# Nanobody substitutions against a Bacillota helix-turn-helix protein

The target is a helix-turn-helix conjugative transposon-like domain-containing protein from Bacillota.

Target sequence, possibly a single domain: MNKQNVLPFPIIVLAVQGDVMAMNQILKHFEHYMIKLSQKTLFDEFGNPYIHVEPEIKRTLETKLIMAILNFELI

Starting nanobody, numbered sequentially along its chain: EVQLVESGGGQVETGGSLRLSCQASGSTSSVRNYAWFRQRPGKEREFVATISASTGSTTYGSSVKGRFTISRDNAKSTVYLQMNSLKPEDTAVYYCYATGRGSSSWGQGTQVTVSS

Backbone model:
């Protein structure tokens, strides 16, 4: 598995304790993943594919991540 | 338990500014974070901003970063959302949110309408 896709446990602990700098680190860690999940392939008038990021999907994913952090209980 | 009451909503033109307030009462010492969320017509509730109750550090949703500022007056137990450069897509019910160990609370919301 890719070691760089794992958040250090101390950062998670800080974030769920309300540390906003740690929350920002978690948001940055998942930013590429949220963008990938928000993408859809569209086609131009010639039938050529291109990638479009759907802002509404990205906002939903951001919201779900933040809510998970804000409400997470370690114990 | 924490109770939250929002105020300051209203109608404003595109490009305008508005300041929302959230008065917190009750067990406010247990709050770790205050936040603002909003629900646009026909959409799910979305994150706007959060502030650490202990350090005052802030972060923002990508759609409002650079235009909105969350702040807090600890002495008054009040959280603010300064909204600048408003756009029609900012039209929503804005909710104050507080969370801490073992509990969370929502306010009832305040309507913001941005006209073009």
């Amino acid at each position: 598995m890719n070691k760089q896709n794992v958040l250090p446990f101390p950062i998670i602990v800080l974030a769920v304790q309300g540390d906003v700098m740690a929350m920002n680190q978690i948001l940055k860690h998942f930013e590429h993943y949220m963008i990938k999940l928000s993408q859809k392939t569209l086609f131009d008038e010639f039938g050529n594919p291109y990638i479009h990021v759907e802002p509404e999907i990205k906002r939903t994913l951001e919201t779900k991540l933040i809510m998970a952090i804000l409400n997470f209980e370690l114990i | 338990e924490v109770q939250l009451v929002e105020s300051g909503g209203g109608q404003v033109e595109t490009g305008g500014s508005l300041r929302l307030s959230c008065q917190a009462s009750g067990s406010t010492s247990s709050v770790r974070n205050y936040a603002w969320f909003r629900q646009r017509p026909g959409k799910e509730r979305e994150f706007v901003a959060t502030i650490s109750a202990s350090t005052g550090s802030t972060t923002y949703g990508s759609s409002v970063k650079g235009r909105f500022t969350i702040s807090r007056d600890n002495a008054k137990s009040t959280v603010y959302l300064q909204m600048n450069s408003l756009k029609p897509e900012d039209t929503a019910v804005y909710y104050c949110y507080a969370t801490g160990r073992g509990s969370s609370s929502w306010g009832q919301g305040t309507q913001v309408t941005v006209s073009s």

Every structure and binding effect here is computed rather than measured.

## Step 1: T58M+T99W

Does T58M+T99W damage the interface? Yes, predicted binding suffers badly. In the starting binder, T99 in CDR3 rests against target L70 and hydrogen-bonds to its backbone, while T58 in CDR2 grazes target V20 and N24. The variant cannot be placed reliably on the target. Tryptophan may be too bulky here, but its effect cannot be separated from the methionine's.

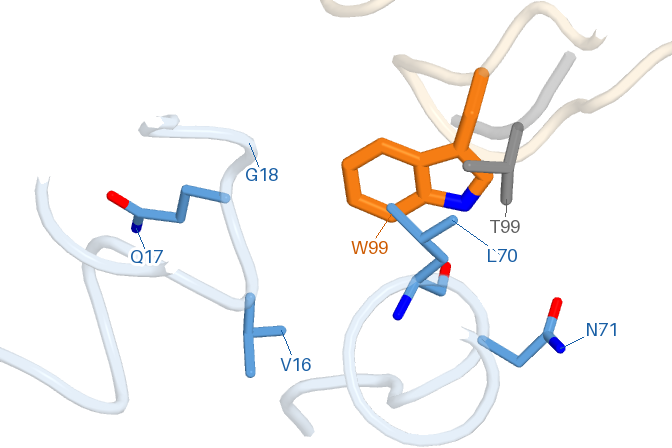
T99W near target V16, Q17, G18, L70 and N71, with the old side chain gray, the new one orange and target residues blue. Only one of the repeated predictions is pictured each time, with dashes for its possible hydrogen bonds; the description keeps to bonds found in a majority of the models.

## Step 2: R32S+I51F

If the binder carries R32S+I51F, does binding get stronger? No, it is predicted to weaken sharply. Binder R32 in CDR1 hydrogen-bonds to the backbone of target V16 and lies against Q17, whereas binder I51 in CDR2 only brushes target V20. No dependable bound structure emerges, perhaps because serine lacks arginine's reach.

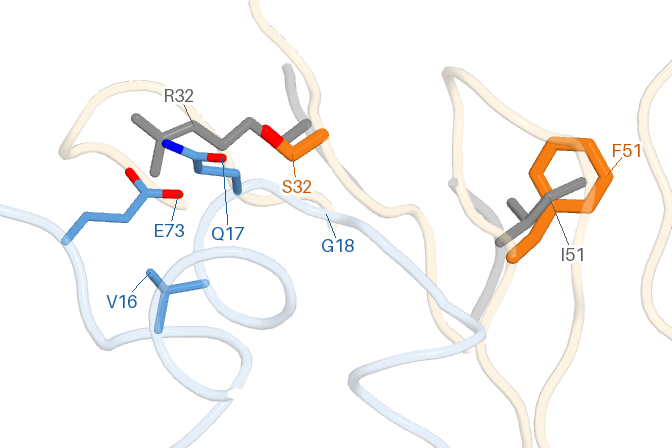
R32S+I51F with target V16, Q17, G18 and E73.

## Step 3: R32D+I51V+S104A

Is the R32D+I51V+S104A variant a poorer binder than the running best? Yes, far poorer by prediction. Binder I51 and CDR3's S104 only skim target V20 and N71, respectively, so suspicion falls on replacing the well-engaged R32 with a short, acidic residue. The variant's placement is too uncertain to confirm this.

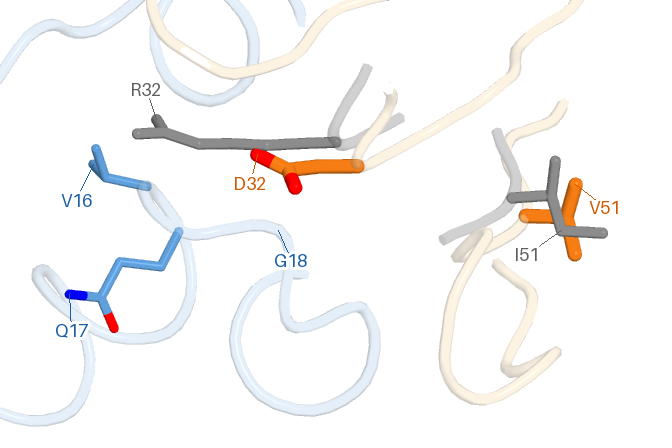
R32D+I51V with target V16, Q17 and G18.

## Step 4: T50S+I51P+S104N

Does T50S+I51P+S104N harm the interface? Yes, computed binding falls steeply. The original residues all touch the target lightly, with CDR2's T50 near target V20, M23 and L70, so their contacts do not explain the loss. The variant has no trustworthy pose. Proline restricts the backbone and might distort CDR2.

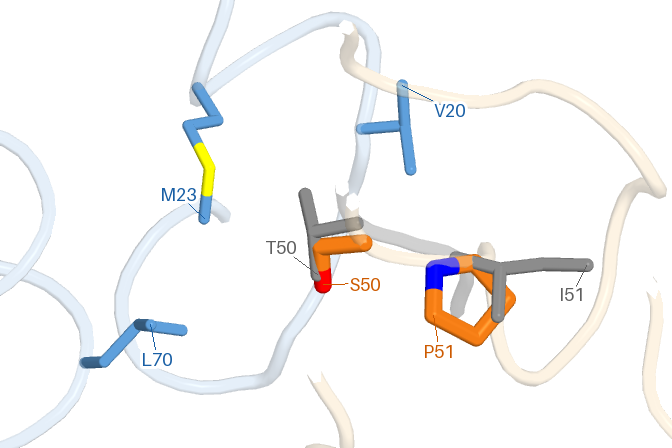
T50S+I51P with target V20, M23 and L70.

## Step 5: R32N+T99L

Would R32N+T99L strengthen binding? No, binding is expected to weaken greatly. Binder R32 and T99 hydrogen-bond to the target backbone at V16 and L70, respectively. Asparagine is shorter than arginine, and leucine is larger than threonine. Either change could matter, but the new contacts cannot be established.

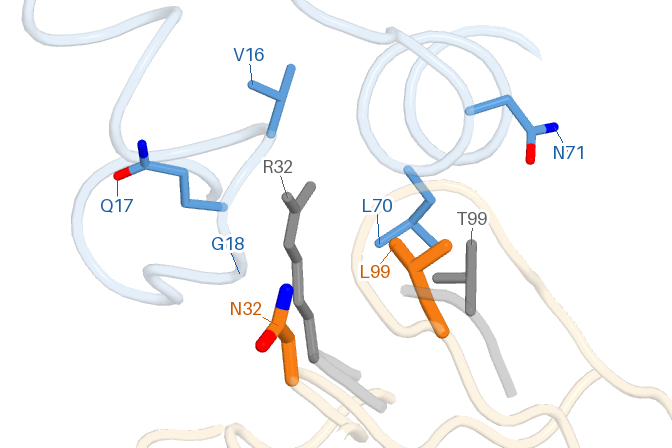
R32N+T99L with target V16, Q17, G18, L70 and N71.

## Step 6: S57R+G102T

Does S57R+G102T make a poorer binder than the running best? Yes, a much poorer one, as modelled. Binder S57 in CDR2 brushes target V20 and M21, and the backbone of binder G102 in CDR3 hydrogen-bonds to target E73. No convincing complex emerges. Threonine may hinder a loop shape that glycine allows, or arginine may suit its nonpolar neighbours poorly.

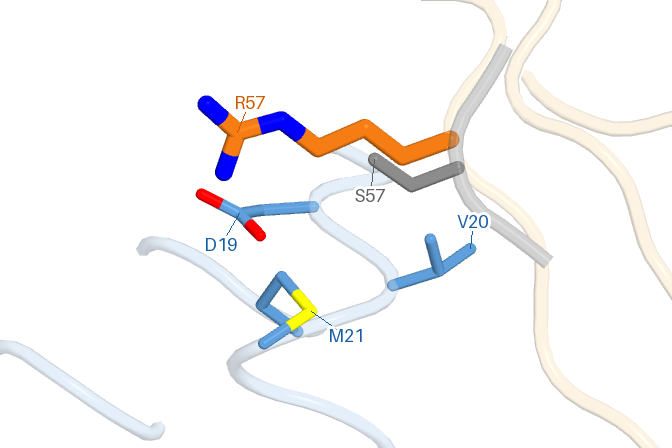
S57R with target D19, V20 and M21.

## Step 7: R32K+N33L

Is the interface damaged by R32K+N33L? Yes, predicted binding suffers. Binder N33 in CDR1 sits against target G18 and L70 and hydrogen-bonds to the G18 backbone, which a leucine side chain cannot do. Lysine keeps the charge of binder R32 but lacks its broad hydrogen-bonding tip. Either loss may contribute, though the variant's pose is unresolved.

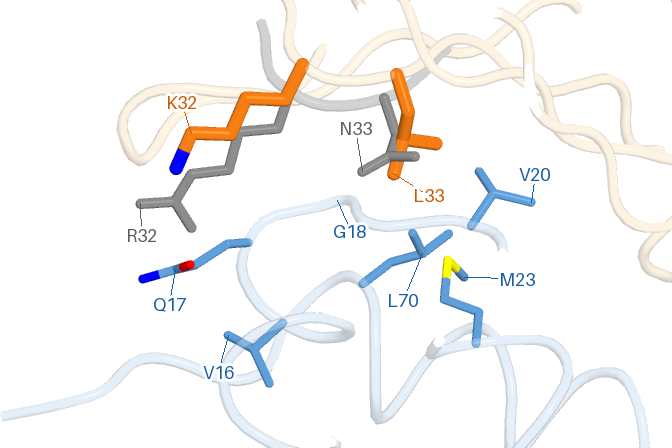
R32K+N33L with target V16, Q17, G18 and L70.

## Step 8: S52M+T58Y

If the binder carries S52M+T58Y, does binding get stronger? Yes, it is predicted to strengthen. In CDR2, S52 only grazes target G18 and V20, whereas M52 settles against the target loop at G18 and D19. Binder Y58, like the threonine before it, hardly reaches target V20 and N24. Elsewhere, binder R32 gains contact with target G18, and framework residue F37 with target I66.

Methionine's longer, flexible side chain is the more plausible source of the gain, although neither substitution is tested alone. Both carry forward into the new running best.

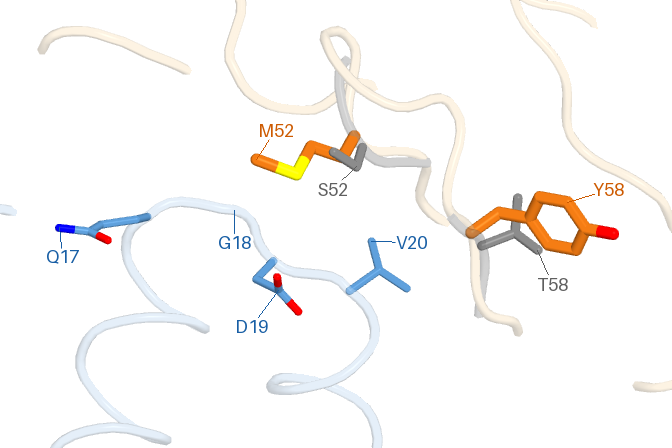
S52M+T58Y with target Q17, G18, D19 and V20.

## Step 9: N33V+Y58V

Is the N33V+Y58V variant a poorer binder than the running best? Yes, it is computed to be far poorer. Binder Y58 has little contact to lose, but valine cannot supply the side-chain hydrogen bond from binder N33 to target G18. Without a reliable pose, that explanation remains an inference.

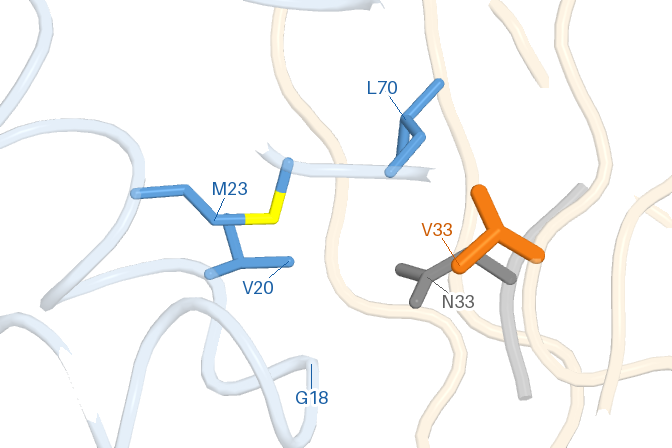
N33V with target G18, V20, M23 and L70.

## Step 10: R32E+T99I

Does R32E+T99I damage the interface? Yes, modelled binding suffers severely. In the running best, R32 lies against target Q17 and G18 and, like binder T99, hydrogen-bonds to the backbone of target L70. The variant finds no clear binding position. Charged glutamate cannot donate hydrogen bonds to backbone carbonyls, which may explain part of the loss.

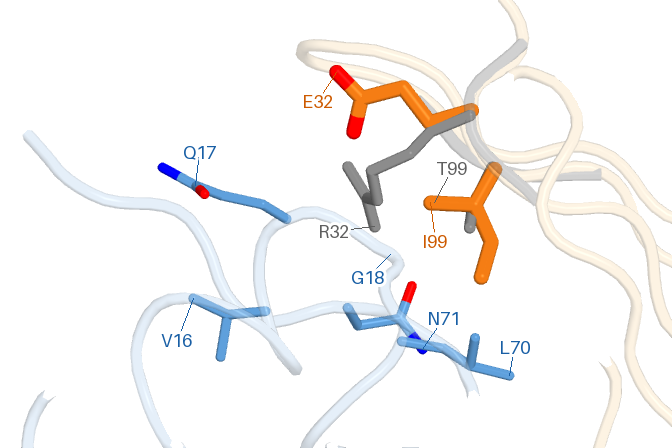
R32E+T99I laid onto the earlier design's pose, with target Q17, G18, L70 and N71.

## Step 11: T59L+T99V+S104R

Would T59L+T99V+S104R strengthen binding? Yes, predicted binding improves. In CDR2, T59 contacts target V20 and hydrogen-bonds to N24, whereas the new L59 rests on target M23 and N24. Binder V99 gives up threonine's hydrogen bond but stays against target L70. Binder R104 lies along target N71 and hydrogen-bonds to its backbone, where serine scarcely reaches.

In the framework, F37 loses contact with target I66 and S62 loses its backbone hydrogen bond to target E62, while binder E46 is no longer close to the like-charged target E56. Better nonpolar matching and arginine's reach may outweigh the losses, but no single substitution can take the credit. All three join the running best.

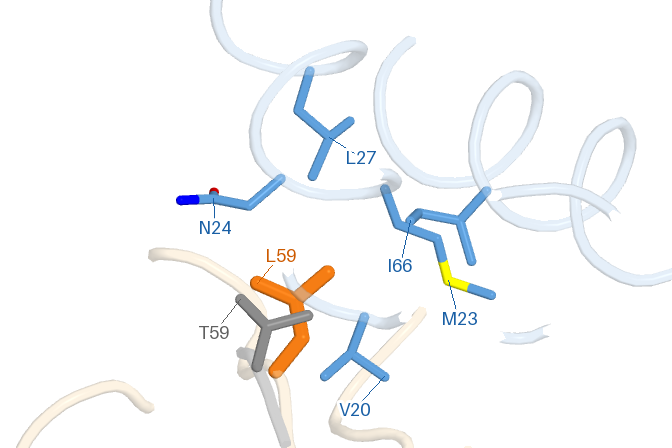
T59L with target V20, M23, N24, L27 and I66.

## Step 12: Y58I+L59M+G100Y

Does Y58I+L59M+G100Y make a poorer binder than the running best? Yes, it is predicted to be poorer. Binder M59 keeps leucine's contacts and adds target V20, L27 and I66, and binder Y97 gains target L70. Binder I58 still only skims target V20, while Y100 in CDR3 loses glycine's faint touch on target E73.

Binder F37 also parts from target L70, and R104 loses its hydrogen bond to target N71. Broader contact at one position may come at a cost elsewhere.

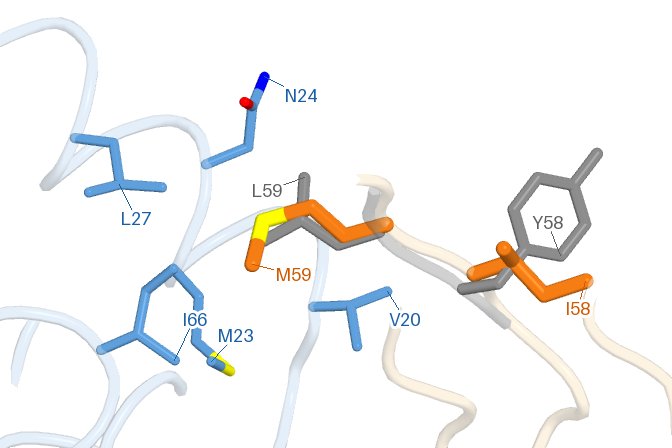
Y58I+L59M with target V20, M23, N24, L27 and I66.

## Step 13: R32Q+L59W+Y97K

Does R32Q+L59W+Y97K harm the interface? Yes, a large loss of binding is expected. Binder Y97 in CDR3 leans on target M67 and hydrogen-bonds to N71, a double role that lysine may fill poorly. The variant also shortens R32 and puts a bulky ring in place of L59. Its pose is uncertain, and the causes cannot be separated.

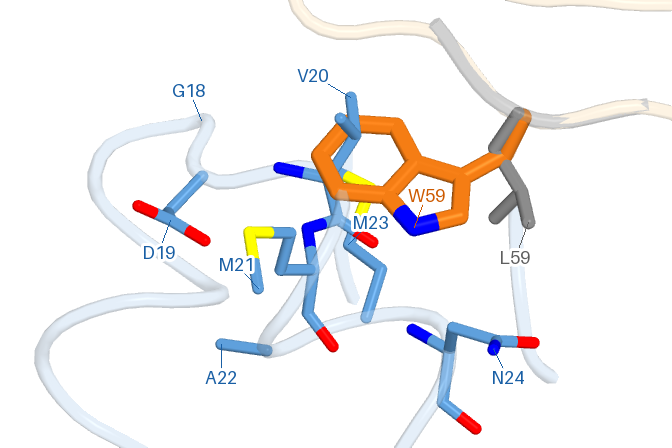
L59W laid onto the earlier design's pose, with target G18 through N24.

## Step 14: N33H+L59G+R104K

With N33H+L59G+R104K, does binding get stronger? No, it weakens greatly in the prediction. Glycine removes the side chain that meets target M23 and N24, and histidine and lysine may miss the geometry of the original hydrogen bonds to target G18 and N71. There is no dependable complex against which to check these ideas.

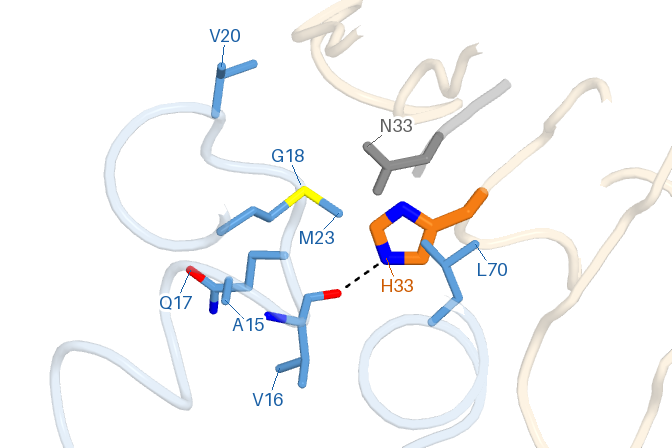
N33H with target G18, V20, M23 and L70.

## Step 15: R32K+N33T+R104G

Is the R32K+N33T+R104G variant a poorer binder than the running best? Yes, far poorer, as computed. Binder K32 still meets target Q17 and T33 still meets target L70, but their predecessors' hydrogen bonds to the target backbone at V16, L70 and G18 disappear. Binder G104 lets go of target N71. Although binder Y97 gains contact with target L70, the result suggests that similar charge or polarity cannot replace well-placed hydrogen bonds.

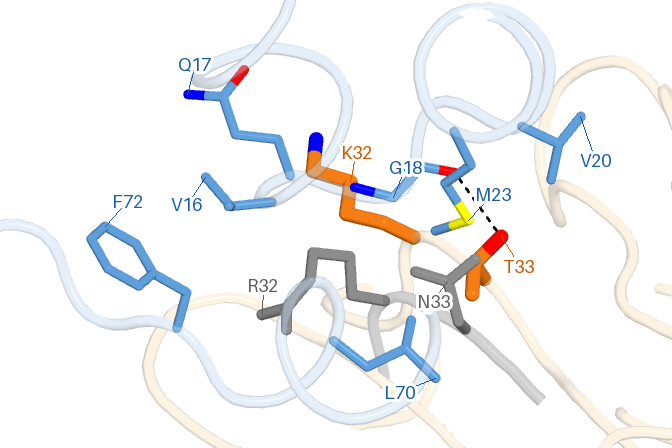
R32K+N33T with target V16, Q17, G18 and L70.

## Step 16: T50V+M52L+G102E

Is the interface damaged by T50V+M52L+G102E? No, predicted binding roughly holds. Binder V50 keeps threonine's light contacts, L52 retains target G18 but not D19, and E102 loses glycine's backbone hydrogen bond to target E73. Binder R32 also loses its bond to target V16, and F37 its contact with target L70. These interactions seem dispensable here, or are offset in ways the contacts do not show. The running best is unchanged.

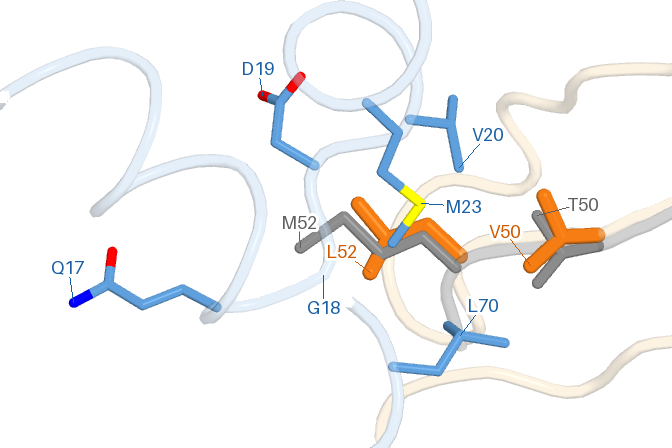
T50V+M52L with target G18, D19, V20, M23 and L70.

## Step 17: T50R+S57G

Would T50R+S57G strengthen binding? No, modelled binding drops sharply. Binder R50 presses on target L70, which threonine only brushes, while G57 stays marginal near target G18 and V20. Binder M52 gains target Q17, and L59 gains target L27 and I66. However, binder R32 loses target Q17, G18 and its hydrogen bond to L70. Since the small V50 appears tolerated, a bulky arginine may be unsettling CDR1's fit.

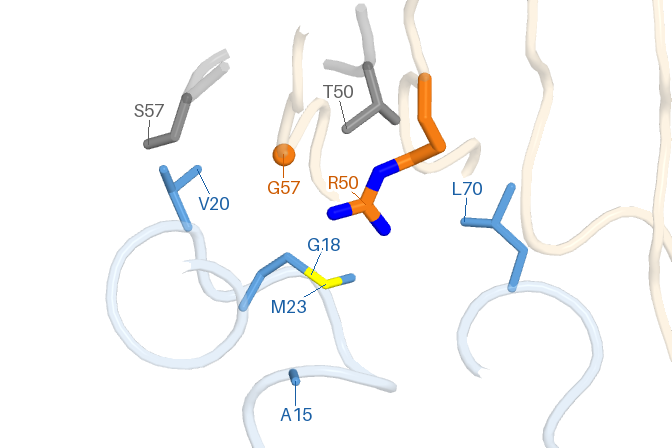
T50R+S57G with target G18, V20, M23 and L70.

## Step 18: R32G+L59T+G102K

Does R32G+L59T+G102K make a poorer binder than the running best? Yes, a far poorer one is predicted. Binder G32 and K102 make no lasting contact, and T59 returns to target V20 and N24. Binder S62 regains its backbone bond to target E62, but binder E46 again nears the like-charged target E56. The bond to target E73 appears expendable in step 16, so losing R32 is the likeliest cause.

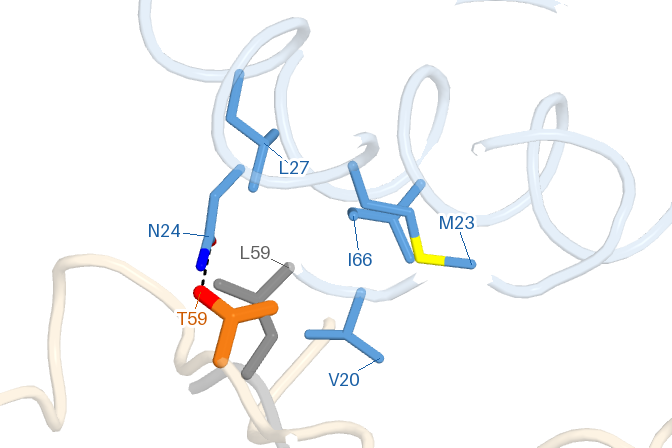
L59T with target V20, M23, N24, L27 and I66.

## The overall best design

The best design comes from step 11 and carries S52M+T58Y+T59L+T99V+S104R. It is predicted to bind far better than the starting nanobody, with moderate confidence in the modelled interface.

Final sequence: EVQLVESGGGQVETGGSLRLSCQASGSTSSVRNYAWFRQRPGKEREFVATIMASTGSYLYGSSVKGRFTISRDNAKSTVYLQMNSLKPEDTAVYYCYAVGRGSRSWGQGTQVTVSS

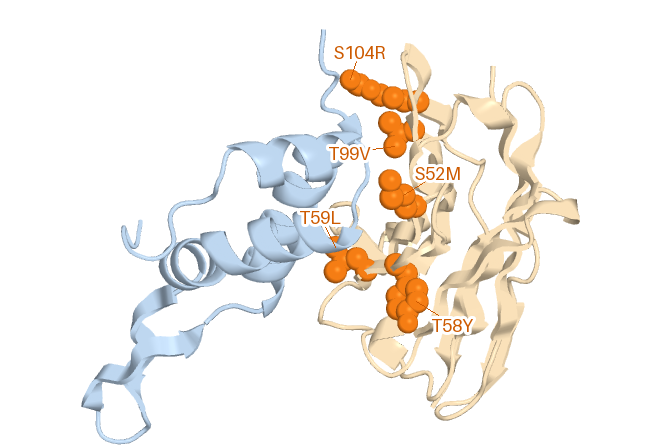
The whole final complex, with the target pale blue, the binder pale orange and side chains that differ from the start as orange spheres.

## What this target wants from a binder

The predictions favor hydrogen-bond donors that reach the target's backbone: binder R32 for target V16 and L70, N33 for target G18, and R104 for target N71. Around them, they favor moderately sized nonpolar side chains: methionine or perhaps leucine at binder position 52 against target G18, leucine at 59 against target M23 and N24, and valine at 99 against target L70.

The favored designs also keep the aromatic binder residues F37, F47 and Y97 along the target helix from T63 to N71. Framework R40 and E46 form salt bridges with target E56 and R59, respectively, and binder S62 hydrogen-bonds to target E62, though no step tests the framework.

The predictions disfavor every variant that replaces binder R32 or N33, even conservatively. Arginine at 50, proline at 51, glycine or tryptophan at 59, and side chains larger than valine at 99 also appear only in much weaker predicted binders. Because the substitutions always come in groups, these are choices to be wary of rather than individually established causes.